# Tuning a nanobody against a ribosome-associated protein

Our target was a ribosome-associated protein from Betaproteobacteria: MSIVIEVRGDHIQLDQALKTTGLCHSGGFAHAEIEAGRVEVDGSVELRKRAKLRPGQRIAYGGETIELVAPKAS

Our starting binder was this nanobody: QVQLVESGGGLVQPGGSLRLSCAASGFTVGENWMTWVRQAPGKGPEWIAVILDDGLIIRTDSTKGRFTISRDNAKNTLYLQMTSLKPEDTALYYCAKNPGHTMELEYRGPGTQVTVSS

Folding the sequences together gives this model.
Amino acid sequence: MSIVIEVRGDHIQLDQALKTTGLCHSGGFAHAEIEAGRVEVDGSVELRKRAKLRPGQRIAYGGETIELVAPKAS
Amino acid sequence: QVQLVESGGGLVQPGGSLRLSCAASGFTVGENWMTWVRQAPGKGPEWIAVILDDGLIIRTDSTKGRFTISRDNAKNTLYLQMTSLKPEDTALYYCAKNPGHTMELEYRGPGTQVTVSS
Repeated sequence: MSIVIEVRGDHIQLDQALKTTGLCHSGGFAHAEIEAGRVEVDGSVELRKRAKLRPGQRIAYGGETIELVAPKAS
Repeated sequence: QVQLVESGGGLVQPGGSLRLSCAASGFTVGENWMTWVRQAPGKGPEWIAVILDDGLIIRTDSTKGRFTISRDNAKNTLYLQMTSLKPEDTALYYCAKNPGHTMELEYRGPGTQVTVSS
């Protein structure tokens, strides 16, 4: 299943993306999962809990994919 | 008392468009996470999109970007703009208020029926 986040502003942090999508139930849980090497960004394991992610990037965690995109034009 | 009332559903031909509205009372839409969900006959509920209190939008990829969640905080109303409708979009569509800052759903409206058929 794929989830899409429309990133407002410059970036979203990795822990925030995992928490806000509900894939991680808390920030603390998200941090633990990232530090355990269970989260990939653009096909590579990402260990930085607050990595700044931007439109065009993709997160893989727990068999789910989060696609980061720019907001639609109004 | 929290209340959500959806409107804007109806019968539409494939390829058509509809805008669903969700009028809220008893709380402020712009201070909460708000969700659109649909439930097709014989299926479980499927969340479509969430708009957070800061305006961040999270959506399912299953609708292929054809659906756009938005809100008008002055009218305390949530919207779902649907385009390029297909028969498989036929479902009961309802809005929901998320508790706190979570993906759980705490209150929901009775829904508005969308039927896509030639």

Numbering runs sequentially along each chain, rather than by an antibody convention. The structures and binding changes were all predicted by computation, and none was observed experimentally.

The site had two main parts. Along a target strand, binder I57, R59 and D61 made backbone hydrogen bonds with E6, V4 and S2, respectively. Around the end of a target helix, binder W33, L52, I58 and M103 covered T20 through G22. Off to one side, the binder's framework hydrogen-bonded to target K72.

Each step was compared with the baseline, the best design up to that point.

## 1. L56D

With L56D, binding was predicted to be far poorer. In the binder's CDR2, L56 had rested against target I5, and the variant could not be placed reliably. Putting a charge beside that hydrophobic side chain may have been costly. The baseline stood.

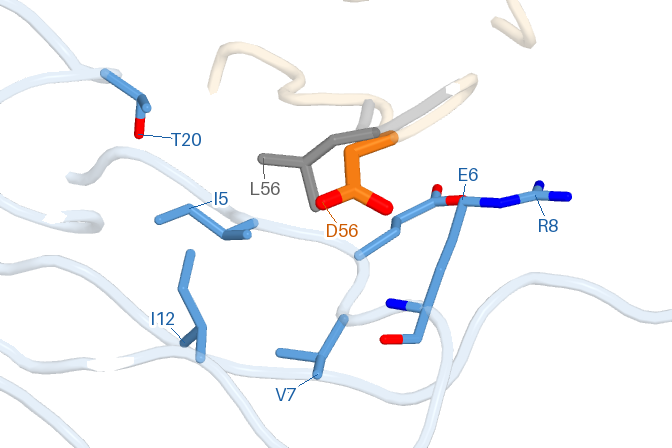
L56D laid onto the earlier pose, with the old side chain gray, the new one orange, and target residues including I5 and T20 blue. In every panel, a dashed line is a polar contact in that particular model; a bond that most other predictions lack is treated as absent in the text.

## 2. V29I+M103R

Computed against the baseline, V29I+M103R came out about flat for binding. Binder position 29, in CDR1, had no steady target contact either way. In CDR3, M103 had lain against target T21 and G22, whereas arginine only grazed M1, I3, L23 and E64. Binder T102 picked up packing and a hydrogen bond with T21, perhaps compensating. Neither mutation was kept.

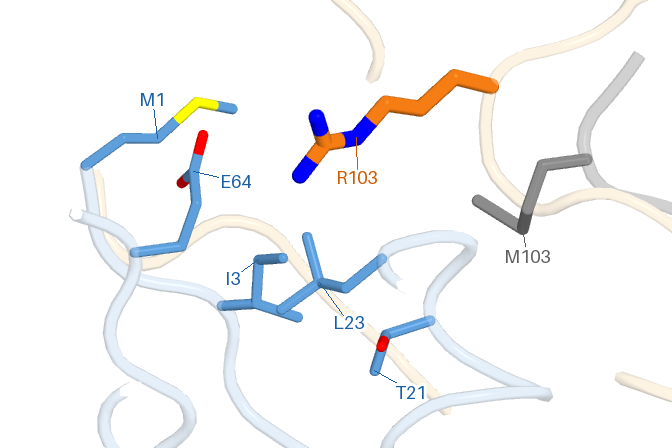
M103R near target M1, I3, T21, L23 and E64, with the old binder laid onto the new pose.

## 3. I57Y+I58N+R59Y

Between the baseline and I57Y+I58N+R59Y, the better predicted binder was the baseline, by far. Binder I57 had packed against target E6, I58 against T20 and T21, and R59 against V4, with a salt bridge to E6. No dependable pose remained. Both parts of the site may have suffered, but no single mutation could be blamed.

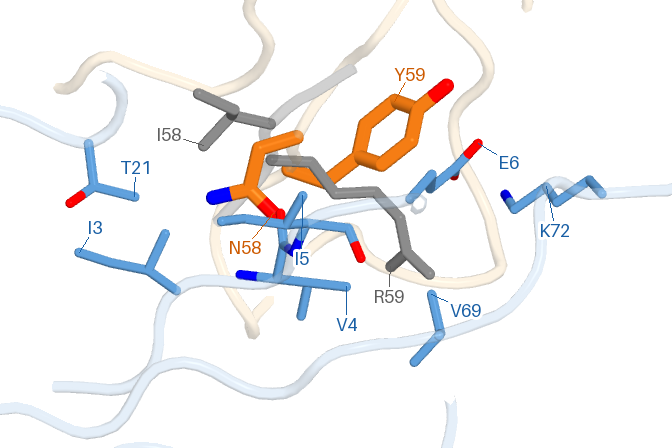
I58N+R59Y laid onto the earlier pose, near target V4, I5, E6 and T21.

## 4. L52N+G55Y+I57K

With L52N+G55Y+I57K, binding was expected to be much weaker. Binder L52 had leaned on target T20 and I57 on E6, while G55 brushed R8. The variant had no trustworthy placement. Lysine might seem a natural partner for E6, but two hydrophobic side chains were lost and a glycine gained bulk, any of which could have mattered.

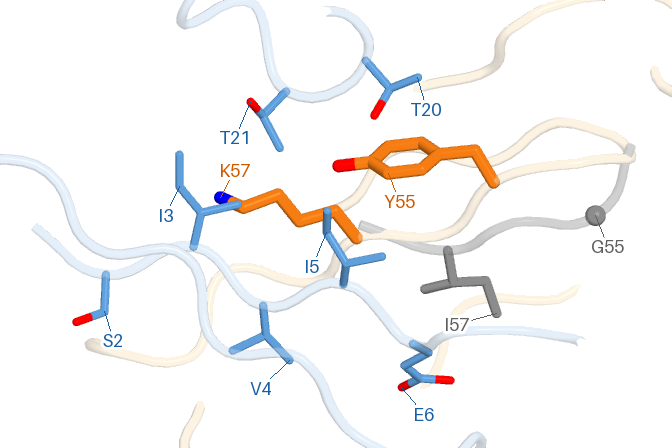
G55Y+I57K laid onto the earlier pose, with target S2 through E6, T20 and T21.

## 5. I57T

The computed outcome for I57T was strongly negative for binding. Binder I57 had met target E6 through both backbone hydrogen bonding and packing, and the pose now became uncertain. Threonine kept the branched shape but was smaller and polar, suggesting that hydrophobic bulk had helped support the strand pairing.

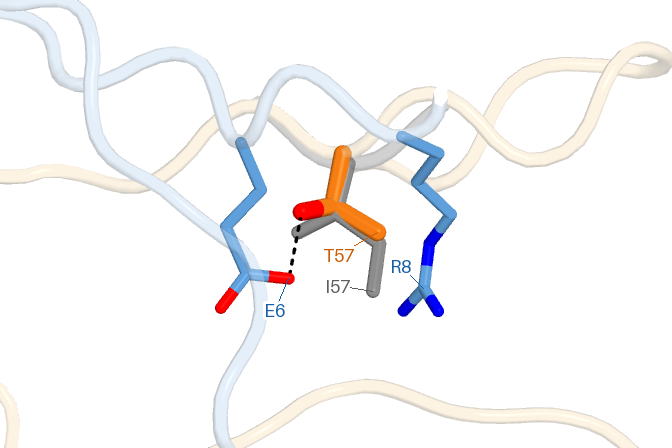
I57T beside target E6 and R8.

## 6. G30S+L56N

Of the baseline and G30S+L56N, the baseline was predicted to bind far better. Binder G30 had no lasting target contact, whereas L56 touched target I5. That made the asparagine the likelier cause, although a paired change with no reliable pose could not settle it.

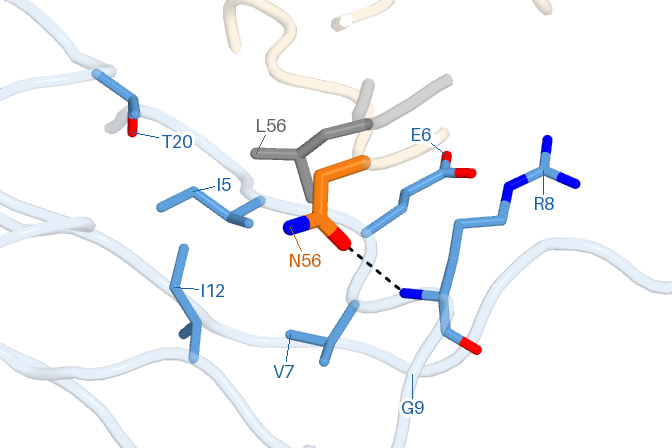
L56N near target I5, E6, R8 and T20.

## 7. D54L+R59E

With D54L+R59E, modelled binding fell sharply, and no convincing pose emerged. Binder D54 had only skimmed target R8, but R59 had formed the salt bridge to target E6. Reversing that charge plausibly turned attraction into repulsion, though D54L may also have contributed.

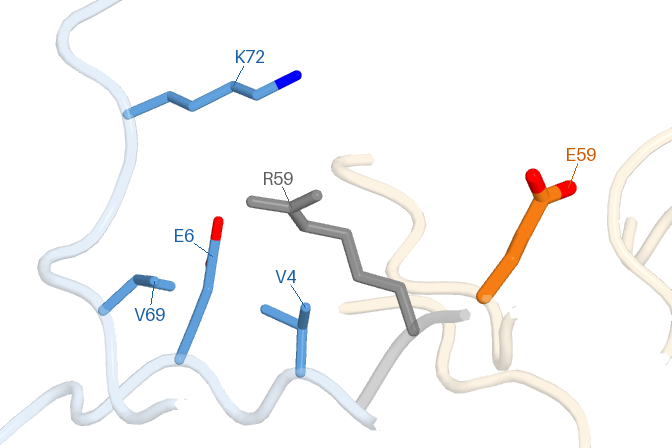
R59E with target V4, E6, V69 and K72.

## 8. G55L+L56V

Computed against the baseline, G55L+L56V was heavily negative for binding. Binder G55 had been just within reach of target R8, and L56 had sat against I5. The variant's placement was unresolved. Losing glycine's flexibility, or adding a branch close to the backbone at 56, might have strained CDR2.

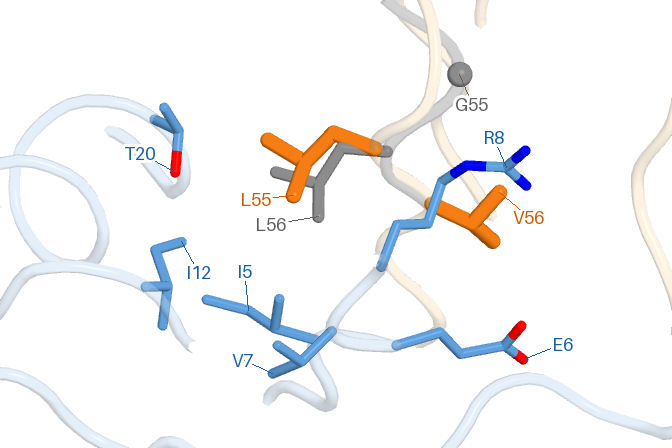
G55L+L56V laid onto the earlier pose, near target I5, R8 and T20.

## 9. R59I

Between the baseline and R59I, predicted binding favored the baseline by a wide margin. Isoleucine could in principle have packed against target V4, as binder R59 had, but it could not bridge to E6. No reliable pose was found, suggesting that hydrophobic character alone was insufficient here.

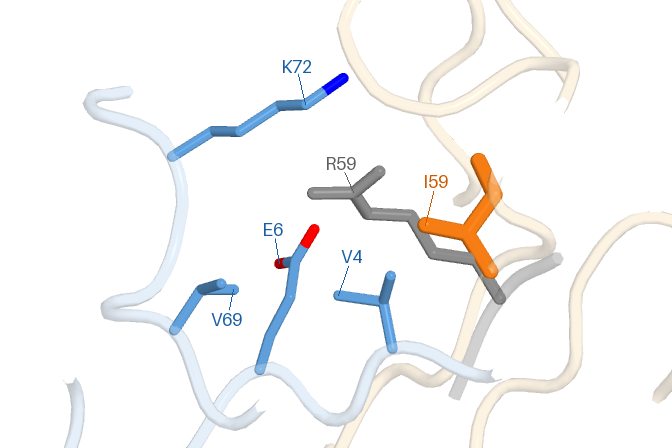
R59I laid onto the earlier pose, with target V4, E6, V69 and K72.

## 10. W33F+D54G

With W33F+D54G, binding was expected to be far poorer. In the binder's CDR1, W33 had covered target T20, while D54 in CDR2 lightly touched R8. The complex could no longer be modelled with confidence. A smaller ring or a looser loop might have been responsible. Our baseline was still the starting design.

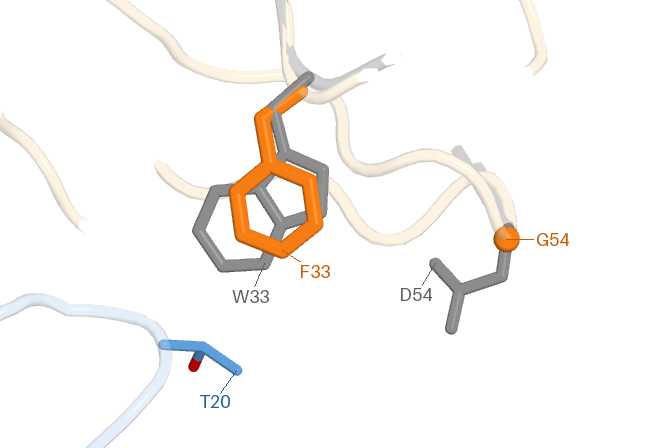
W33F+D54G with target T20.

## 11. G100E+M103R

The computed outcome for G100E+M103R was strongly positive for binding, and the pair entered the baseline. Binder R103 retained methionine's packing on target T21 and G22, reached T20, and hydrogen-bonded to the T21 backbone. Binder L56 also gained contact with T20.

Arginine plausibly suited this helix end, where backbone carbonyls tend to be exposed. But remember that M103R had brought no gain alongside V29I. Binder position 100 made no steady target contact before or after, so glutamate may have helped indirectly by shaping CDR3. Neither mutation was tested alone.

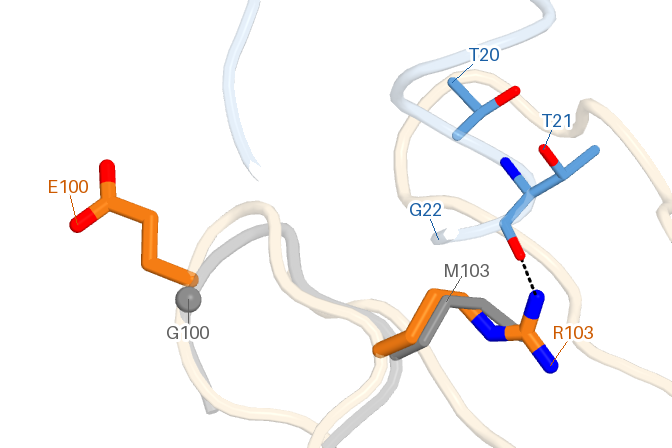
G100E+M103R with target T20, T21 and G22.

## 12. I57M+R59E

Of the new baseline and I57M+R59E, the baseline was much the better predicted binder. Binder I57 and R59 had held target E6 and V4, and the variant found no secure pose. As in step 7, repulsion between binder E59 and target E6 was a reasonable suspect, again confounded by a second mutation.

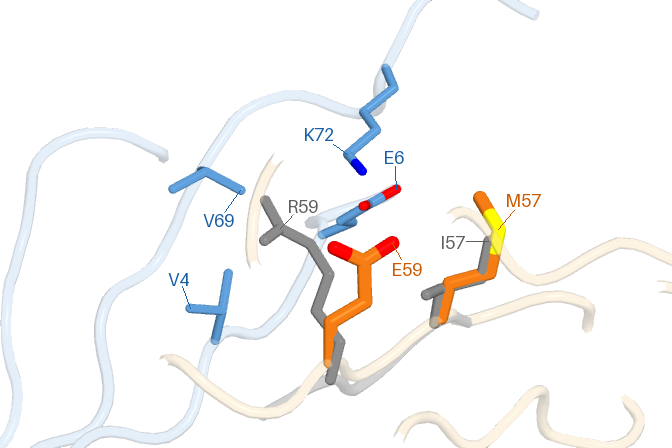
I57M+R59E laid onto the earlier pose, near target V4, E6, V69 and K72.

## 13. R59A

With R59A, predicted binding dropped steeply, leaving no credible placement. Alanine could still offer backbone hydrogen bonds, but lacked arginine's reach over target V4 and its charge for E6. Those contacts apparently outweighed any repulsion between binder R59 and nearby target K72.

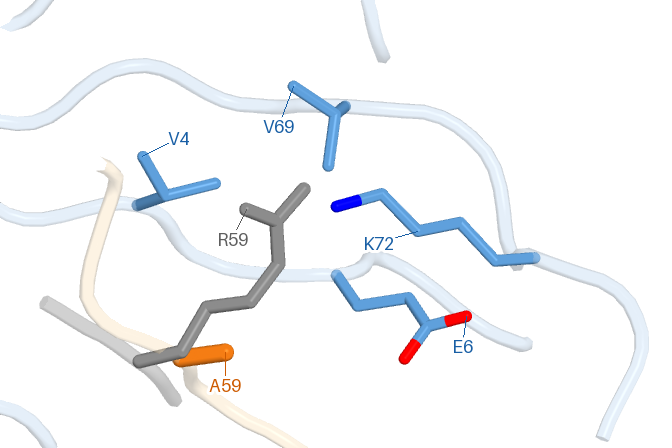
R59A beside target V4, E6, V69 and K72.

## 14. L56T

Computed against the baseline, L56T was positive for binding and was carried forward. Binder L56 had packed against target I5 and T20, whereas threonine merely brushed I5, E6 and R8. Elsewhere, binder R103 gained a hydrogen bond to the target's T20 backbone, and binder D61 lost packing on V4.

The benefit may have come from a small shift in seating. Leucine was evidently dispensable here, but the contacts did not explain why threonine fared so differently from aspartate, asparagine and valine, all tried on the earlier baseline.

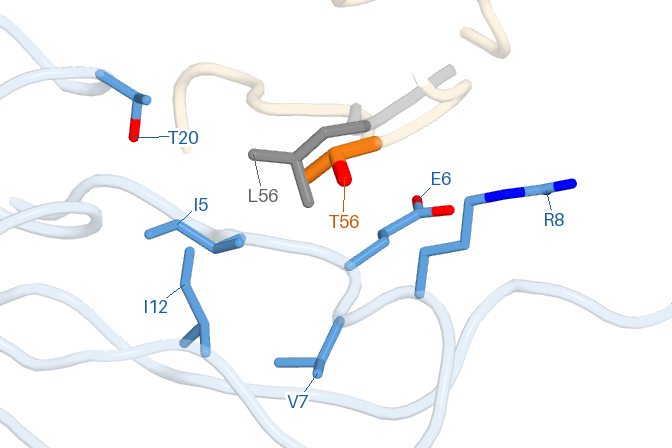
L56T near target I5, E6, R8 and T20.

## 15. G30S

Between the baseline and G30S, neither was clearly the better predicted binder. Glycine and serine alike made no steady target contact from this CDR1 position, so the added hydroxyl apparently had little to do. The baseline stayed unchanged, and L56N looked more suspect for step 6.

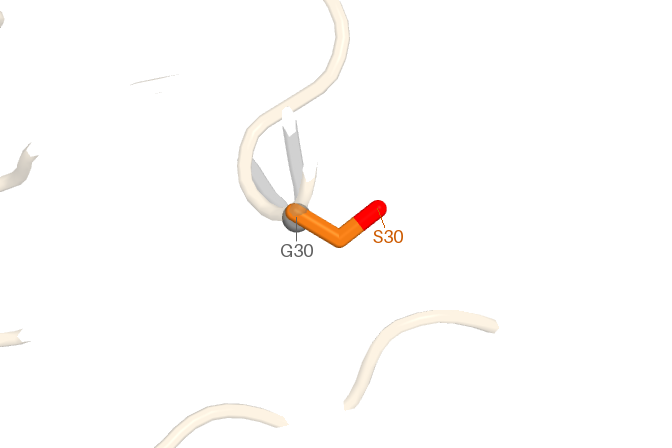
G30S, with no target residue close enough to draw.

## 16. W33P

With W33P, binding was expected to be much weaker, so tryptophan stayed. Proline lost its predecessor's contact with target T20. Binder R103 also lost its hydrogen bond to T20 and its packing on T20 and T21, although binder D61 regained target V4. The large ring may have both covered the helix and helped position CDR3.

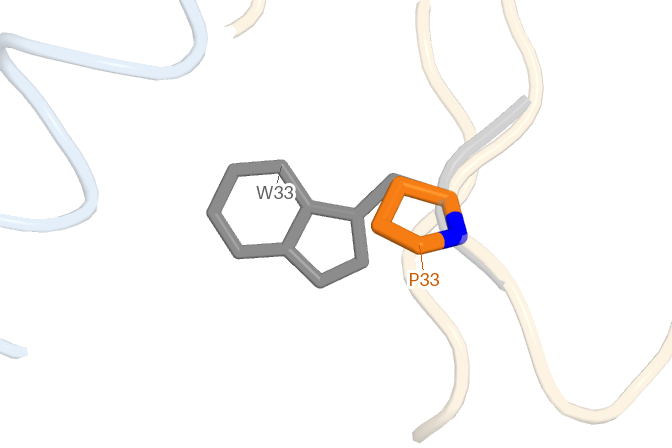
W33P, with the old binder laid onto the new pose and no target residue near enough to draw.

## 17. I58V+R103H

The computed outcome for I58V+R103H was negative for binding, and the pair was dropped. Binder V58 kept isoleucine's contacts with target I5 and T20 and added T21. Binder H103 still hydrogen-bonded to T20 and touched T21 and G22, but lost the T21 hydrogen bond and the T20 packing. Histidine's shorter reach was a plausible cause, though it was not isolated.

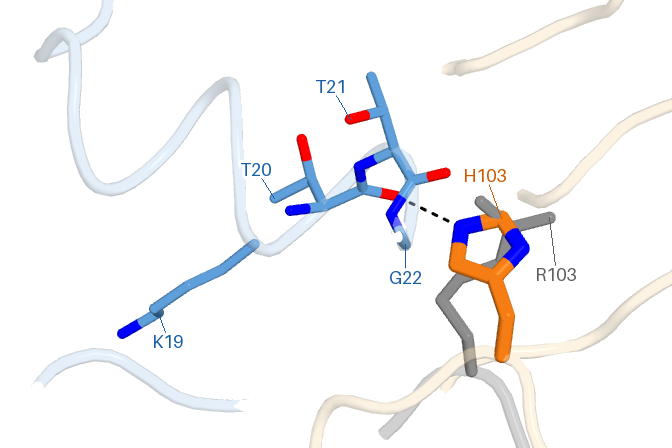
R103H beside target K19, T20, T21 and G22.

## 18. G30S+P99K+H101E

Of the baseline and G30S+P99K+H101E, the better predicted binder was the variant, which became the baseline. Binder positions 30 and 99 remained without steady target contacts. In CDR3, H101 had made a backbone hydrogen bond to target K19, whereas E101 only grazed it. Charge attraction or a reshaped loop might have helped, but the contacts did not explain the gain.

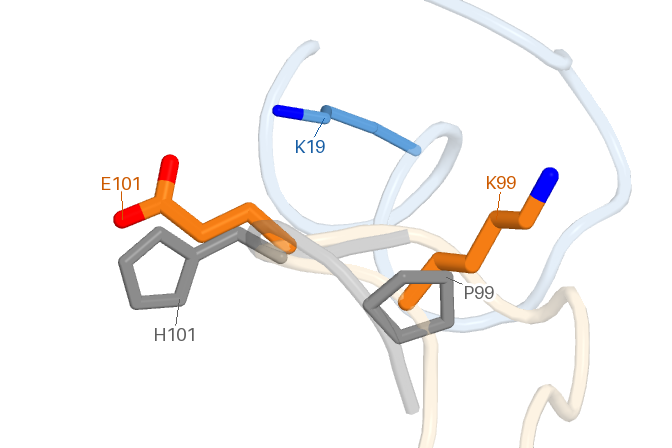
P99K+H101E with target K19.

## The final design and what the target wanted

The best design carried G30S+L56T+P99K+G100E+H101E+M103R. It had a confidently modelled interface and was predicted to bind far better than the start.

Here was its sequence: QVQLVESGGGLVQPGGSLRLSCAASGFTVSENWMTWVRQAPGKGPEWIAVILDDGTIIRTDSTKGRFTISRDNAKNTLYLQMTSLKPEDTALYYCAKNKEETRELEYRGPGTQVTVSS

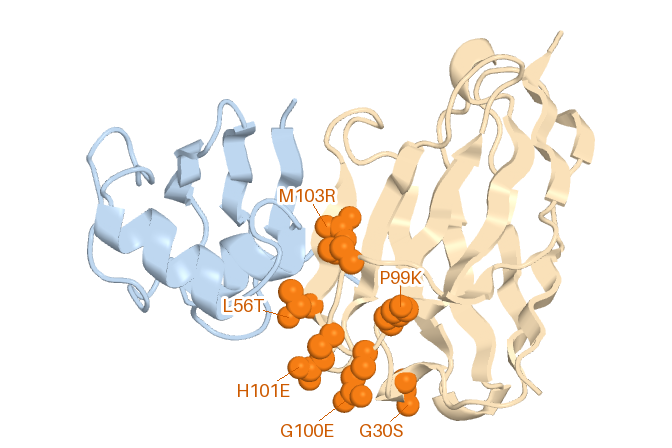
The whole final complex, with the target pale blue, the binder pale orange, and side chains that differ from the start as orange spheres.

So what did the predictions favor? Along the target strand, they favored backbone pairing through binder positions 57, 59 and 61, with hydrophobic isoleucine at 57 and arginine at 59 to cover target V4 and bridge to E6. Binder position 56 did well with a small, neutral threonine.

At the helix end, they favored tryptophan at binder position 33 and arginine at 103, accompanied by E100, hydrogen-bonding to the backbone of target T20 and T21. Hydrophobic binder residues L52 and I58 stayed against that helix, though neither was tested alone.

The changes to avoid in the binder, by these predictions, were aspartate at 56, threonine at 57, proline at 33, and every replacement tried for R59.